Researcher: The starting design is an 87-residue minibinder against prefoldin subunit 1.

Target: MAAPVDLELKKAFTELQAKVIDTQQKVKLADIQIEQLNRTKKHAHLTDTEIMTLVDETNMYEGVGRMFILQSKEAIHSQLLEKQKIAEEKIKELEQKKSYLERSVKEAEDNIREMLMARRAQ

Starting binder: GEREELERRLEEIGERLFDSEEMNEAAKSGSAVIILRLKFFALMLLFIEIEEGPDSPDAEEKMEEARRMADELEREVEEAEEELANQ

This is the structural model for those sequences.
Amino acid sequence: MAAPVDLELKKAFTELQAKVIDTQQKVKLADIQIEQLNRTKKHAHLTDTEIMTLVDETNMYEGVGRMFILQSKEAIHSQLLEKQKIAEEKIKELEQKKSYLERSVKEAEDNIREMLMARRAQ
Amino acid sequence: GEREELERRLEEIGERLFDSEEMNEAAKSGSAVIILRLKFFALMLLFIEIEEGPDSPDAEEKMEEARRMADELEREVEEAEEELANQ
């Protein structure tokens, strides 16, 4: 036969255990996704640099031919910048999710500490 | 007595785990420190059971378990403190 305070404290601890496990899994997944997105950004940047270098090394004027090359370069550059921007936005969202999860665990820890302090003061 | 000494040990462990800025920063999710804090809470729950049932048939067994848990937790906290100091 347990006191009501003991039941409430045991419930809070069980909930904290579940929250920590769930949070650790979600944060680990988010870190993996962030790393993949950072590699995507780096690859897009290097590809853009390689394309700019190639055009400079083969720079020659052929009238319409040169104009198509410059237009394609500009289109590819724009696409690579957009790809990097989308990756940056997704990383920001994942970092915000991590921050929320960390605060949620801390709040649950603080609740248990307050319950323990109240019991010990008696 | 034995309960008073265990209580003192638990208070010290709690201060080391929760009143240190390095521990608070390390306790973010994915950290070994959060696991130590869970172990501390489990130990506190066991201690409360001992306080509430000092005459129960298993009180002595619970007290031995609590001392073992405190020994292990103190060692693990010291290891964590050393690891953080070397960063």
């Amino acid at each position: 036969m347990a006191a009501p305070v003991d039941l409430e404290l045991k419930k809070a601890f069980t909930e904290l255990q579940a929250k920590v496990i769930d949070t650790q899994q979600k944060v680990k997944l988010a870190d993996i996704q962030i790393e993949q997105l950072n590699r995507t950004k780096k690859h897009a940047h290097l590809t853009d640099t390689e394309i700019m270098t190639l055009v400079d090394e083969t720079n020659m004027y052929e009238g319409v031919g040169r104009m198509f090359i410059l237009q394609s370069k500009e289109a590819i550059h724009s696409q690579l910048l957009e790809k990097q921007k989308i990756a940056e936005e997704k990383i920001k969202e994942l970092e915000q999710k991590k921050s929320y999860l960390e605060r949620s665990v801390k709040e649950a820890e603080d609740n248990i500490r307050e319950m323990l302090m109240a019991r010990r003061a008696q | 007595g034995e309960r008073e000494e265990l209580e003192r040990r638990l208070e010290e462990i709690g201060e080391r785990l929760f009143d240190s800025e390095e521990m608070n920063e390390a306790a973010k999710s994915g950290s070994a420190v959060i696991i130590l804090r869970l172990k501390f809470f489990a130990l506190m729950l066991l201690f409360i059971e001992i306080e509430e049932g000092p005459d129960s048939p298993d009180a002595e067994e619970k007290m031995e378990e609590a001392r073992r848990m405190a020994d292990e937790l103190e060692r693990e906290v010291e290891e964590a403190e050393e690891e953080l100091a070397n960063q």

How does it sit?

Modeller: Every structure and outcome here is computed, not measured. The binder's third helix lays Leu38, Phe41 and Leu45 along a helical target surface that includes Leu9, Phe13, Leu16, Val20, Ile112 and Leu116. Salt bridges to target Lys10, Glu109, Arg113, Arg119 and Arg120 surround this hydrophobic strip.

Researcher: Binder Lys28 grazes target Glu102, and Ile48 rests against target Arg119. What consequence do histidine in place of Lys28 and glutamate in place of Ile48 have?

Modeller: Predicted binding becomes far weaker. No reliable pose emerges, so contacts cannot explain the loss or single out either substitution.

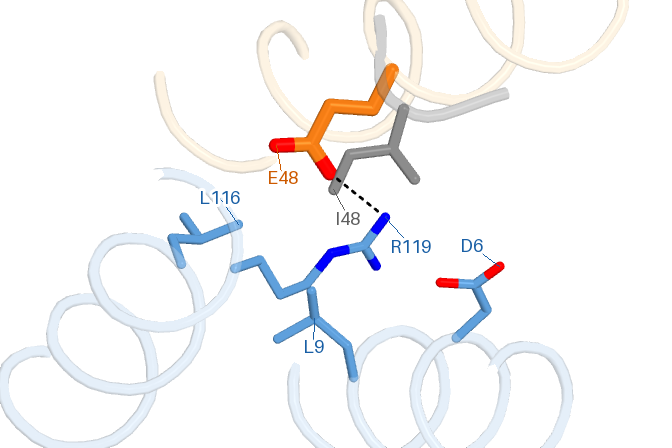
Glutamate in place of Ile48, with the old side chain gray, the new one orange, and target Asp6, Leu9, Leu116 and Arg119 blue. Dashes in these pictures mark polar contacts in a single prediction; only those that persist from model to model count as bonds in the text.

Researcher: Binder Phe40, on the third helix, has no steady target contact. How does tryptophan in place of Phe40 affect the bound state?

Modeller: The modelled bound state is stabilised, making this the best design so far. Trp40 meets target Leu116, and binder Leu38 gains contact with target Phe13. The larger ring probably extends the hydrophobic interface.

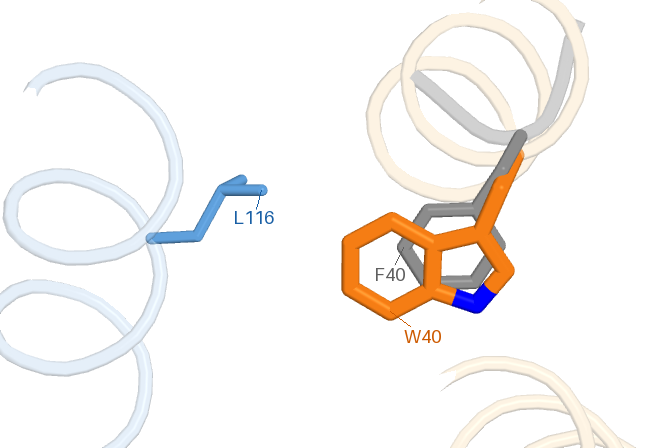
Tryptophan in place of Phe40, with target Leu116.

Researcher: Is the variant with phenylalanine in place of Ile48, which lies against target Arg119, worse at binding?

Modeller: Yes, it is predicted to be far worse. The ring reaches target Leu9, Leu116, Arg119 and Arg120, but binder Leu38 loses target Phe13, and target Arg120 switches its salt bridge from binder Glu51 to Glu11. In this design, the bulk may disturb neighbouring packing.

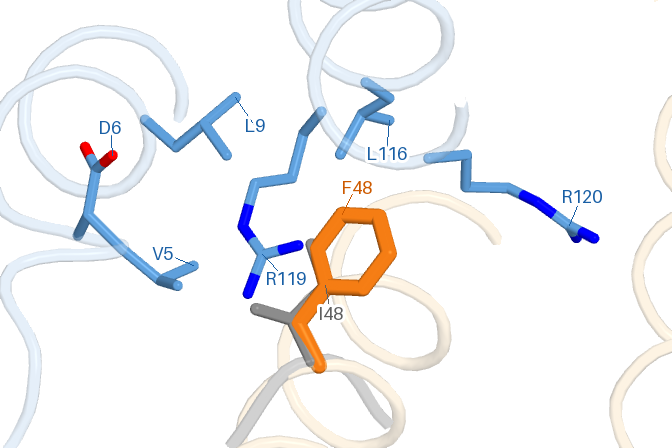
Phenylalanine in place of Ile48, with target Leu9, Leu116, Arg119 and Arg120.

Researcher: Binder Phe18, on the first helix, leans on target Arg113. With valine in place of Phe18, plus valine in place of Ile48 beside target Arg119, how does the binder compare?

Modeller: It is predicted to bind far worse than the best design so far, and cannot be placed confidently. Both side chains shrink, so lost packing is plausible, though neither substitution is isolated.

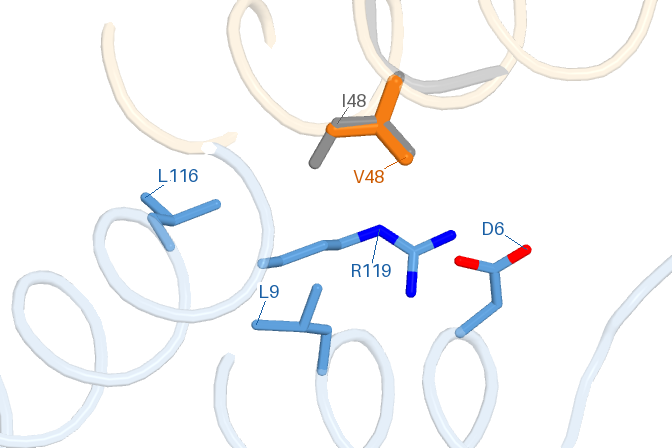
Valine in place of Ile48, laid onto the earlier design's pose, with target Leu9, Leu116 and Arg119.

Researcher: Binder Lys28 brushes target Glu102, while Glu49 pairs with target Lys10. How does a variant with arginine in place of Lys28 and leucine in place of Glu49 fare?

Modeller: Far worse in the predictions, with no dependable pose. Leucine cannot keep the salt bridge, which may contribute.

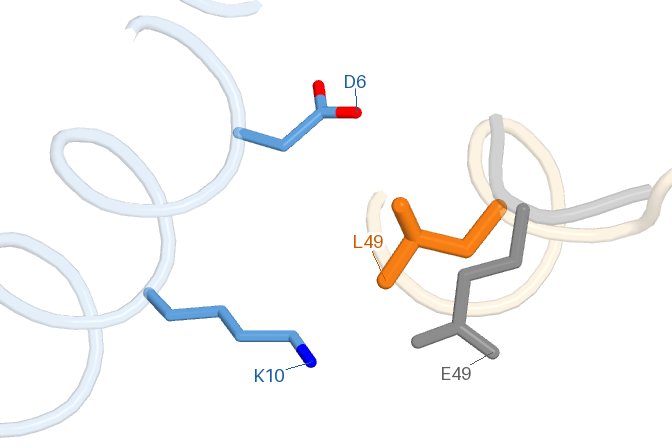
Leucine in place of Glu49, with target Asp6 and Lys10.

Researcher: Suppose the binder has asparagine in place of Asp19, which pairs with target Arg113, and valine in place of Ile48, against target Arg119. What happens?

Modeller: Little change is expected, and neither is kept. Asn19 only grazes target Arg113, while Val48 still meets target Arg119. Valine seems tolerable here, which points to losing Phe18 as the earlier valine variant's likelier problem.

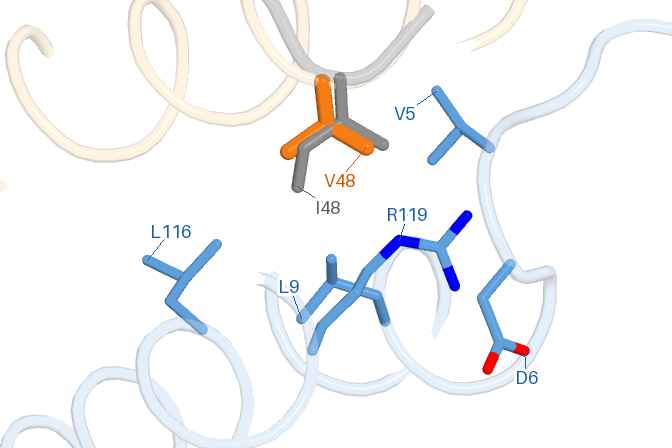
Valine in place of Ile48, with target Leu9, Leu116 and Arg119.

Researcher: Binder Glu11, on the first helix, lacks a steady partner, and loop residue Ser29 skims target Glu102. What follows from aspartate in place of Glu11 and alanine in place of Ser29?

Modeller: Predicted binding becomes stronger, and both carry forward. Asp11 forms a salt bridge with target Arg120 as binder Glu51 loses its own, and Ala29 still skims target Glu102. The new pairing may be better placed, but either substitution could be responsible.

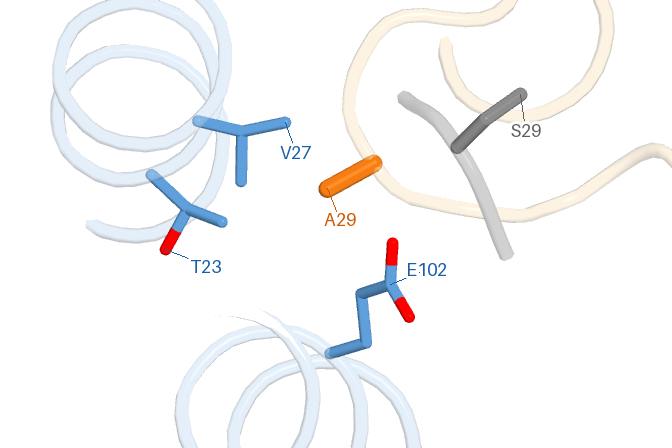
Alanine in place of Ser29, with the old binder laid onto the new pose beside target Thr23, Val27 and Glu102.

Researcher: Binder Arg37, on the third helix, forms a salt bridge with target Glu109. How would you characterise the impact of glutamate in place of Arg37?

Modeller: The modelled bound state is greatly destabilised, leaving no trustworthy pose. Reversing the charge probably turns attraction into repulsion.

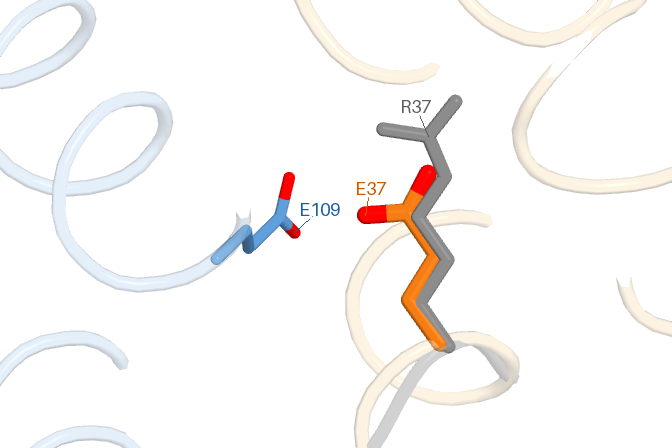
Glutamate in place of Arg37, laid onto the earlier design's pose, with target Glu109.

Researcher: Binder Phe18 contacts target Arg113, and Glu52 pairs with target Arg119 near the target's similarly charged Asp6. Is binding worse with aspartate in place of Phe18 and tryptophan in place of Glu52?

Modeller: Yes, computed binding is far worse. The binder sits differently, with Asp18 lacking steady contact and Trp52 against target Leu9 and Phe13. Losing one ring and adding another elsewhere may favor this shifted arrangement.

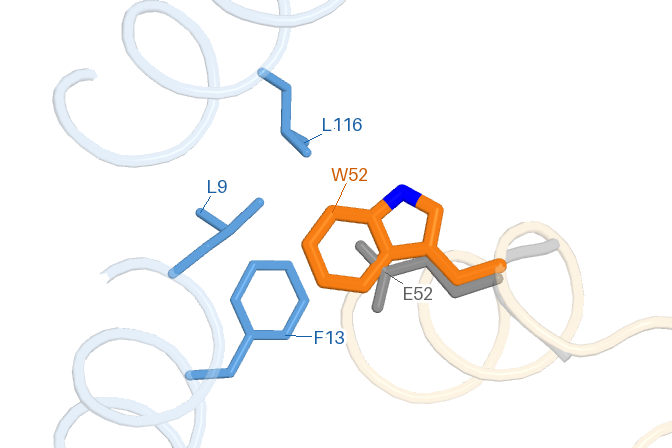
Tryptophan in place of Glu52, with the old binder laid onto the new pose beside target Leu9, Phe13 and Leu116.

Researcher: Binder Phe41 nestles among target Phe13, Leu16, Glu109, Ile112, Arg113 and Leu116, whereas Lys28 hardly reaches target Glu102. Following glycine in place of Lys28 and histidine in place of Phe41, how does binding compare?

Modeller: It is predicted to be far worse. His41 retains only target Phe13, Leu16 and Ile112. Despite packing gains elsewhere, a smaller, more polar ring probably suits this hydrophobic centre poorly, though glycine could also matter.

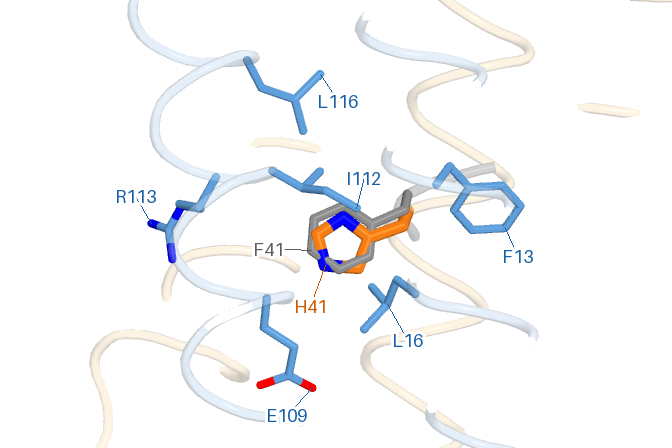
Histidine in place of Phe41, with target Phe13, Leu16, Glu109, Ile112, Arg113 and Leu116.

Researcher: Binder Leu45 lies against target Leu9, Lys10 and Phe13. How does asparagine in place of Leu45 fare?

Modeller: It fares far worse in the modelling, and its placement is uncertain. A polar amide is probably a poor substitute for leucine on this greasy patch.

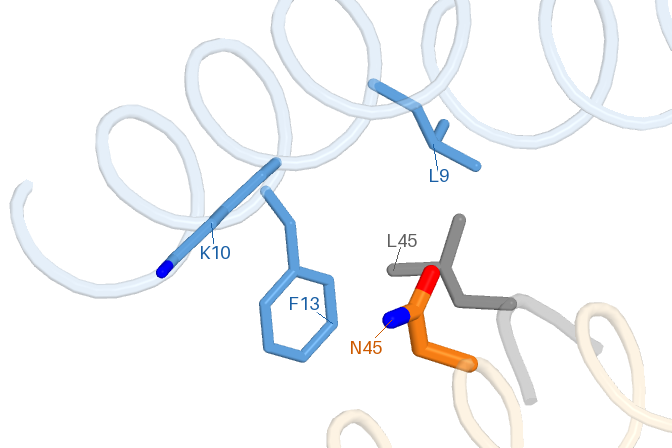
Asparagine in place of Leu45, with target Leu9, Lys10 and Phe13.

Researcher: Binder Glu7 and Glu52 form salt bridges with target Arg120 and Arg119, respectively. Suppose we have aspartate in place of Glu7 and phenylalanine in place of Glu52?

Modeller: Binding is expected to weaken sharply, with no convincing pose. Aspartate has less reach and phenylalanine no charge, so both pairings may suffer.

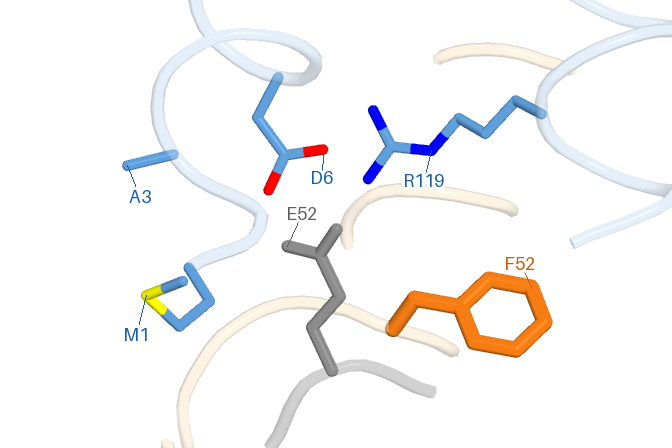
Phenylalanine in place of Glu52, with target Asp6 and Arg119.

Researcher: On the binder's third helix, Ile34 touches target Val20, and Glu52 sits by target Asp6 and Arg119. What do proline in place of Ile34 and asparagine in place of Glu52 do?

Modeller: Predicted binding becomes stronger, giving a new best design so far. Asn52 hydrogen-bonds to target Asp6 and Arg119, while Pro34 only brushes target Val20 and Glu109. Binder Ala29 gains backbone hydrogen bonds to target Gln24 and Glu102. Asparagine may relieve charge repulsion and proline may settle the nearby loop, but their contributions cannot be separated.

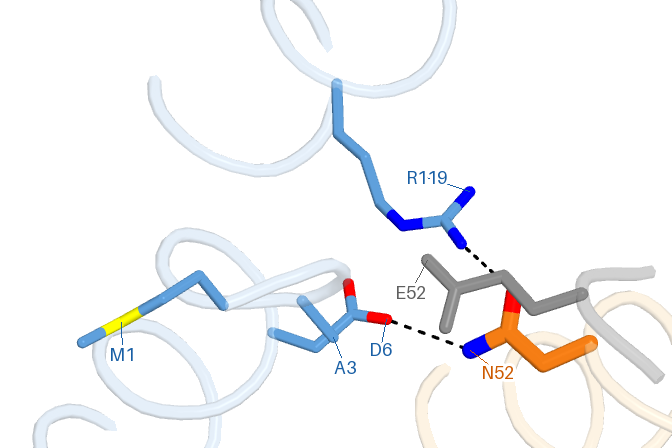
Asparagine in place of Glu52, with target Asp6 and Arg119.

Researcher: Binder Pro34 makes those light contacts, and Phe41 fills the hydrophobic centre. How do leucine in place of Pro34 and histidine in place of Phe41 affect the bound state?

Modeller: The computed complex is greatly destabilised. Leu34 meets target Val20, Val105 and Glu109, but binder Ala29 and Ser31 lose their backbone hydrogen bonds to the target. His41 again loses target Glu109, Arg113 and Leu116. Histidine is a likely contributor, though neither variant isolates it.

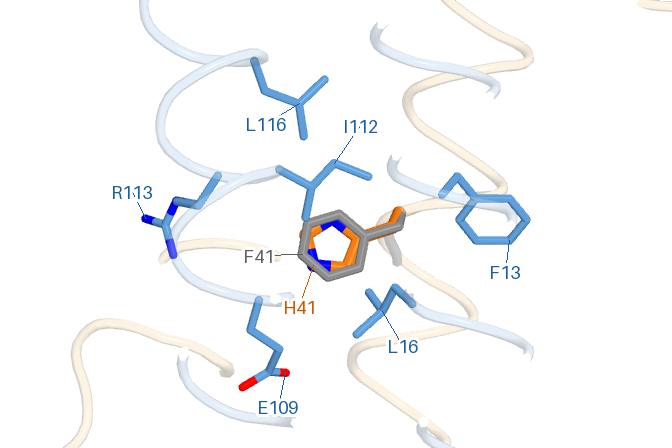
Histidine in place of Phe41, with target Phe13, Leu16, Glu109, Ile112, Arg113 and Leu116.

Researcher: Binder Met69, on the fourth helix, makes no lasting target contact. Is glutamine in place of Met69 worse?

Modeller: No, predicted binding is comparable, and methionine stays. Glutamine makes no lasting contact either, presumably because it lies outside the interface.

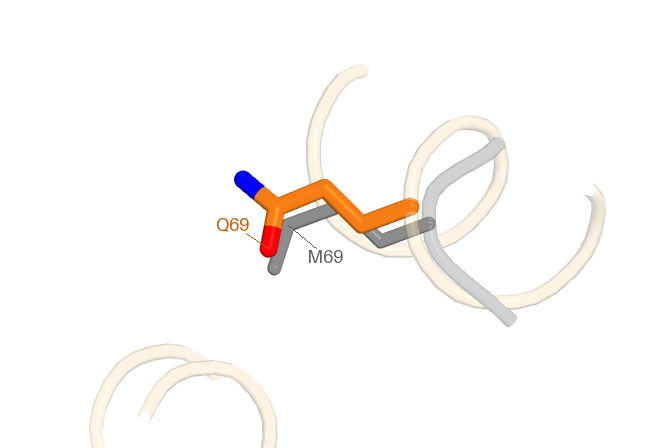
Glutamine in place of Met69, with no target residue close enough to draw.

Researcher: Binder Ile48 still meets target Arg119, and loop residue Gly53 has no steady partner. With phenylalanine in place of Ile48 and alanine in place of Gly53, how does binding compare?

Modeller: It is predicted to be comparable, so neither is kept. Phe48 again reaches target Leu9, Leu116, Arg119 and Arg120, now without losses elsewhere, and Ala53 gains no partner. The ring's earlier penalty seems to depend on context, perhaps eased by alanine or the intervening substitutions.

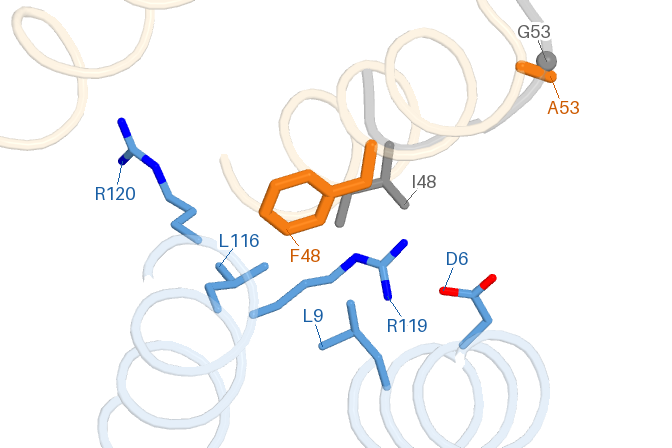
Phenylalanine in place of Ile48 and alanine in place of Gly53, with target Leu9, Leu116, Arg119 and Arg120.

Researcher: How does glycine in place of Asp55, a binder loop residue without steady target contact, fare?

Modeller: About equally in the predictions, and it is not retained. Glycine also finds no partner, so this position probably contributes little.

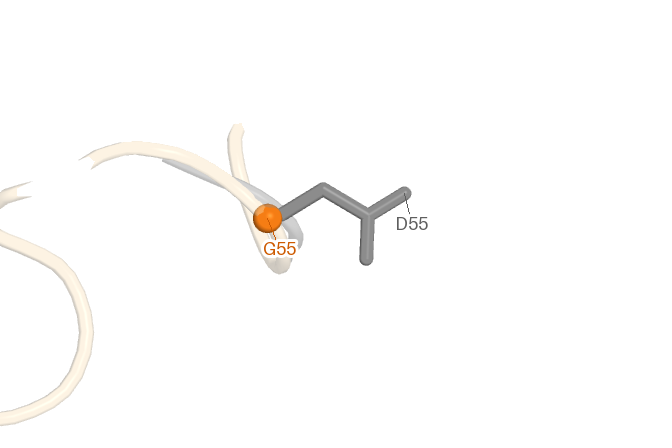
Glycine in place of Asp55, with no target residue close enough to draw.

Researcher: Binder Leu38 touches target Leu16, Gln17 and Val20, and Ala42 touches target Phe13. What would happen with tyrosine in place of Leu38 and phenylalanine in place of Ala42?

Modeller: Binding is expected to weaken greatly. Both rings meet target Phe13, and Tyr38 hydrogen-bonds to target Gln17 but loses target Leu16 and Val20. Together they may crowd a closely fitting surface.

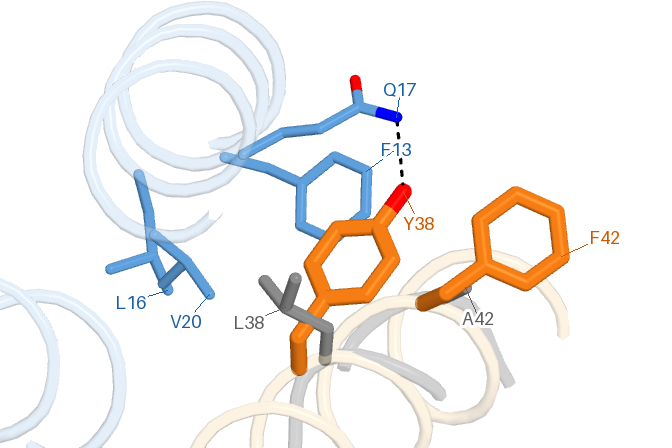
Tyrosine in place of Leu38 and phenylalanine in place of Ala42, with target Phe13, Leu16, Gln17 and Val20.

Researcher: Which design is best overall?

Modeller: The one carrying Asp11, Ala29, Pro34, Trp40 and Asn52, which is predicted to bind far better than the start.

Final binder: GEREELERRLDEIGERLFDSEEMNEAAKAGSAVPILRLKWFALMLLFIEIENGPDSPDAEEKMEEARRMADELEREVEEAEEELANQ

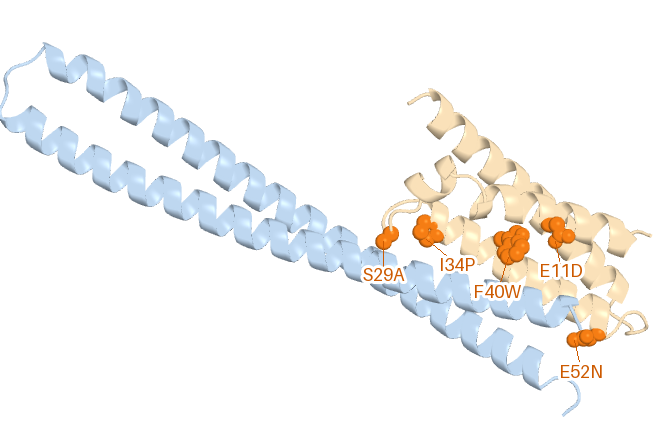
The whole final complex, with the target pale blue, the binder pale orange and side chains that differ from the start as orange spheres.

Researcher: What does this target want from a binder?

Modeller: The predictions favor a hydrophobic helix face, with binder Leu38, Phe41, a small Ala42 and Leu45 covering the strip around target Phe13, and Trp40 reaching target Leu116. Isoleucine suffices at binder position 48, where extra bulk brings no gain.

Around that core, they favor a positive Arg37 opposite target Glu109, acidic side chains facing target Lys10 and Arg120, and probably Phe18 against target Arg113. Evidence from paired substitutions also supports a neutral, polar Asn52 between target Asp6 and Arg119, and Pro34 beside a loop that hydrogen-bonds to target Gln24 and Glu102.

On the binder, they argue against charge reversal at 37 and a polar side chain at 45, and less directly against histidine at 41, aromatic rings at 52, or rings at 38 and 42 together.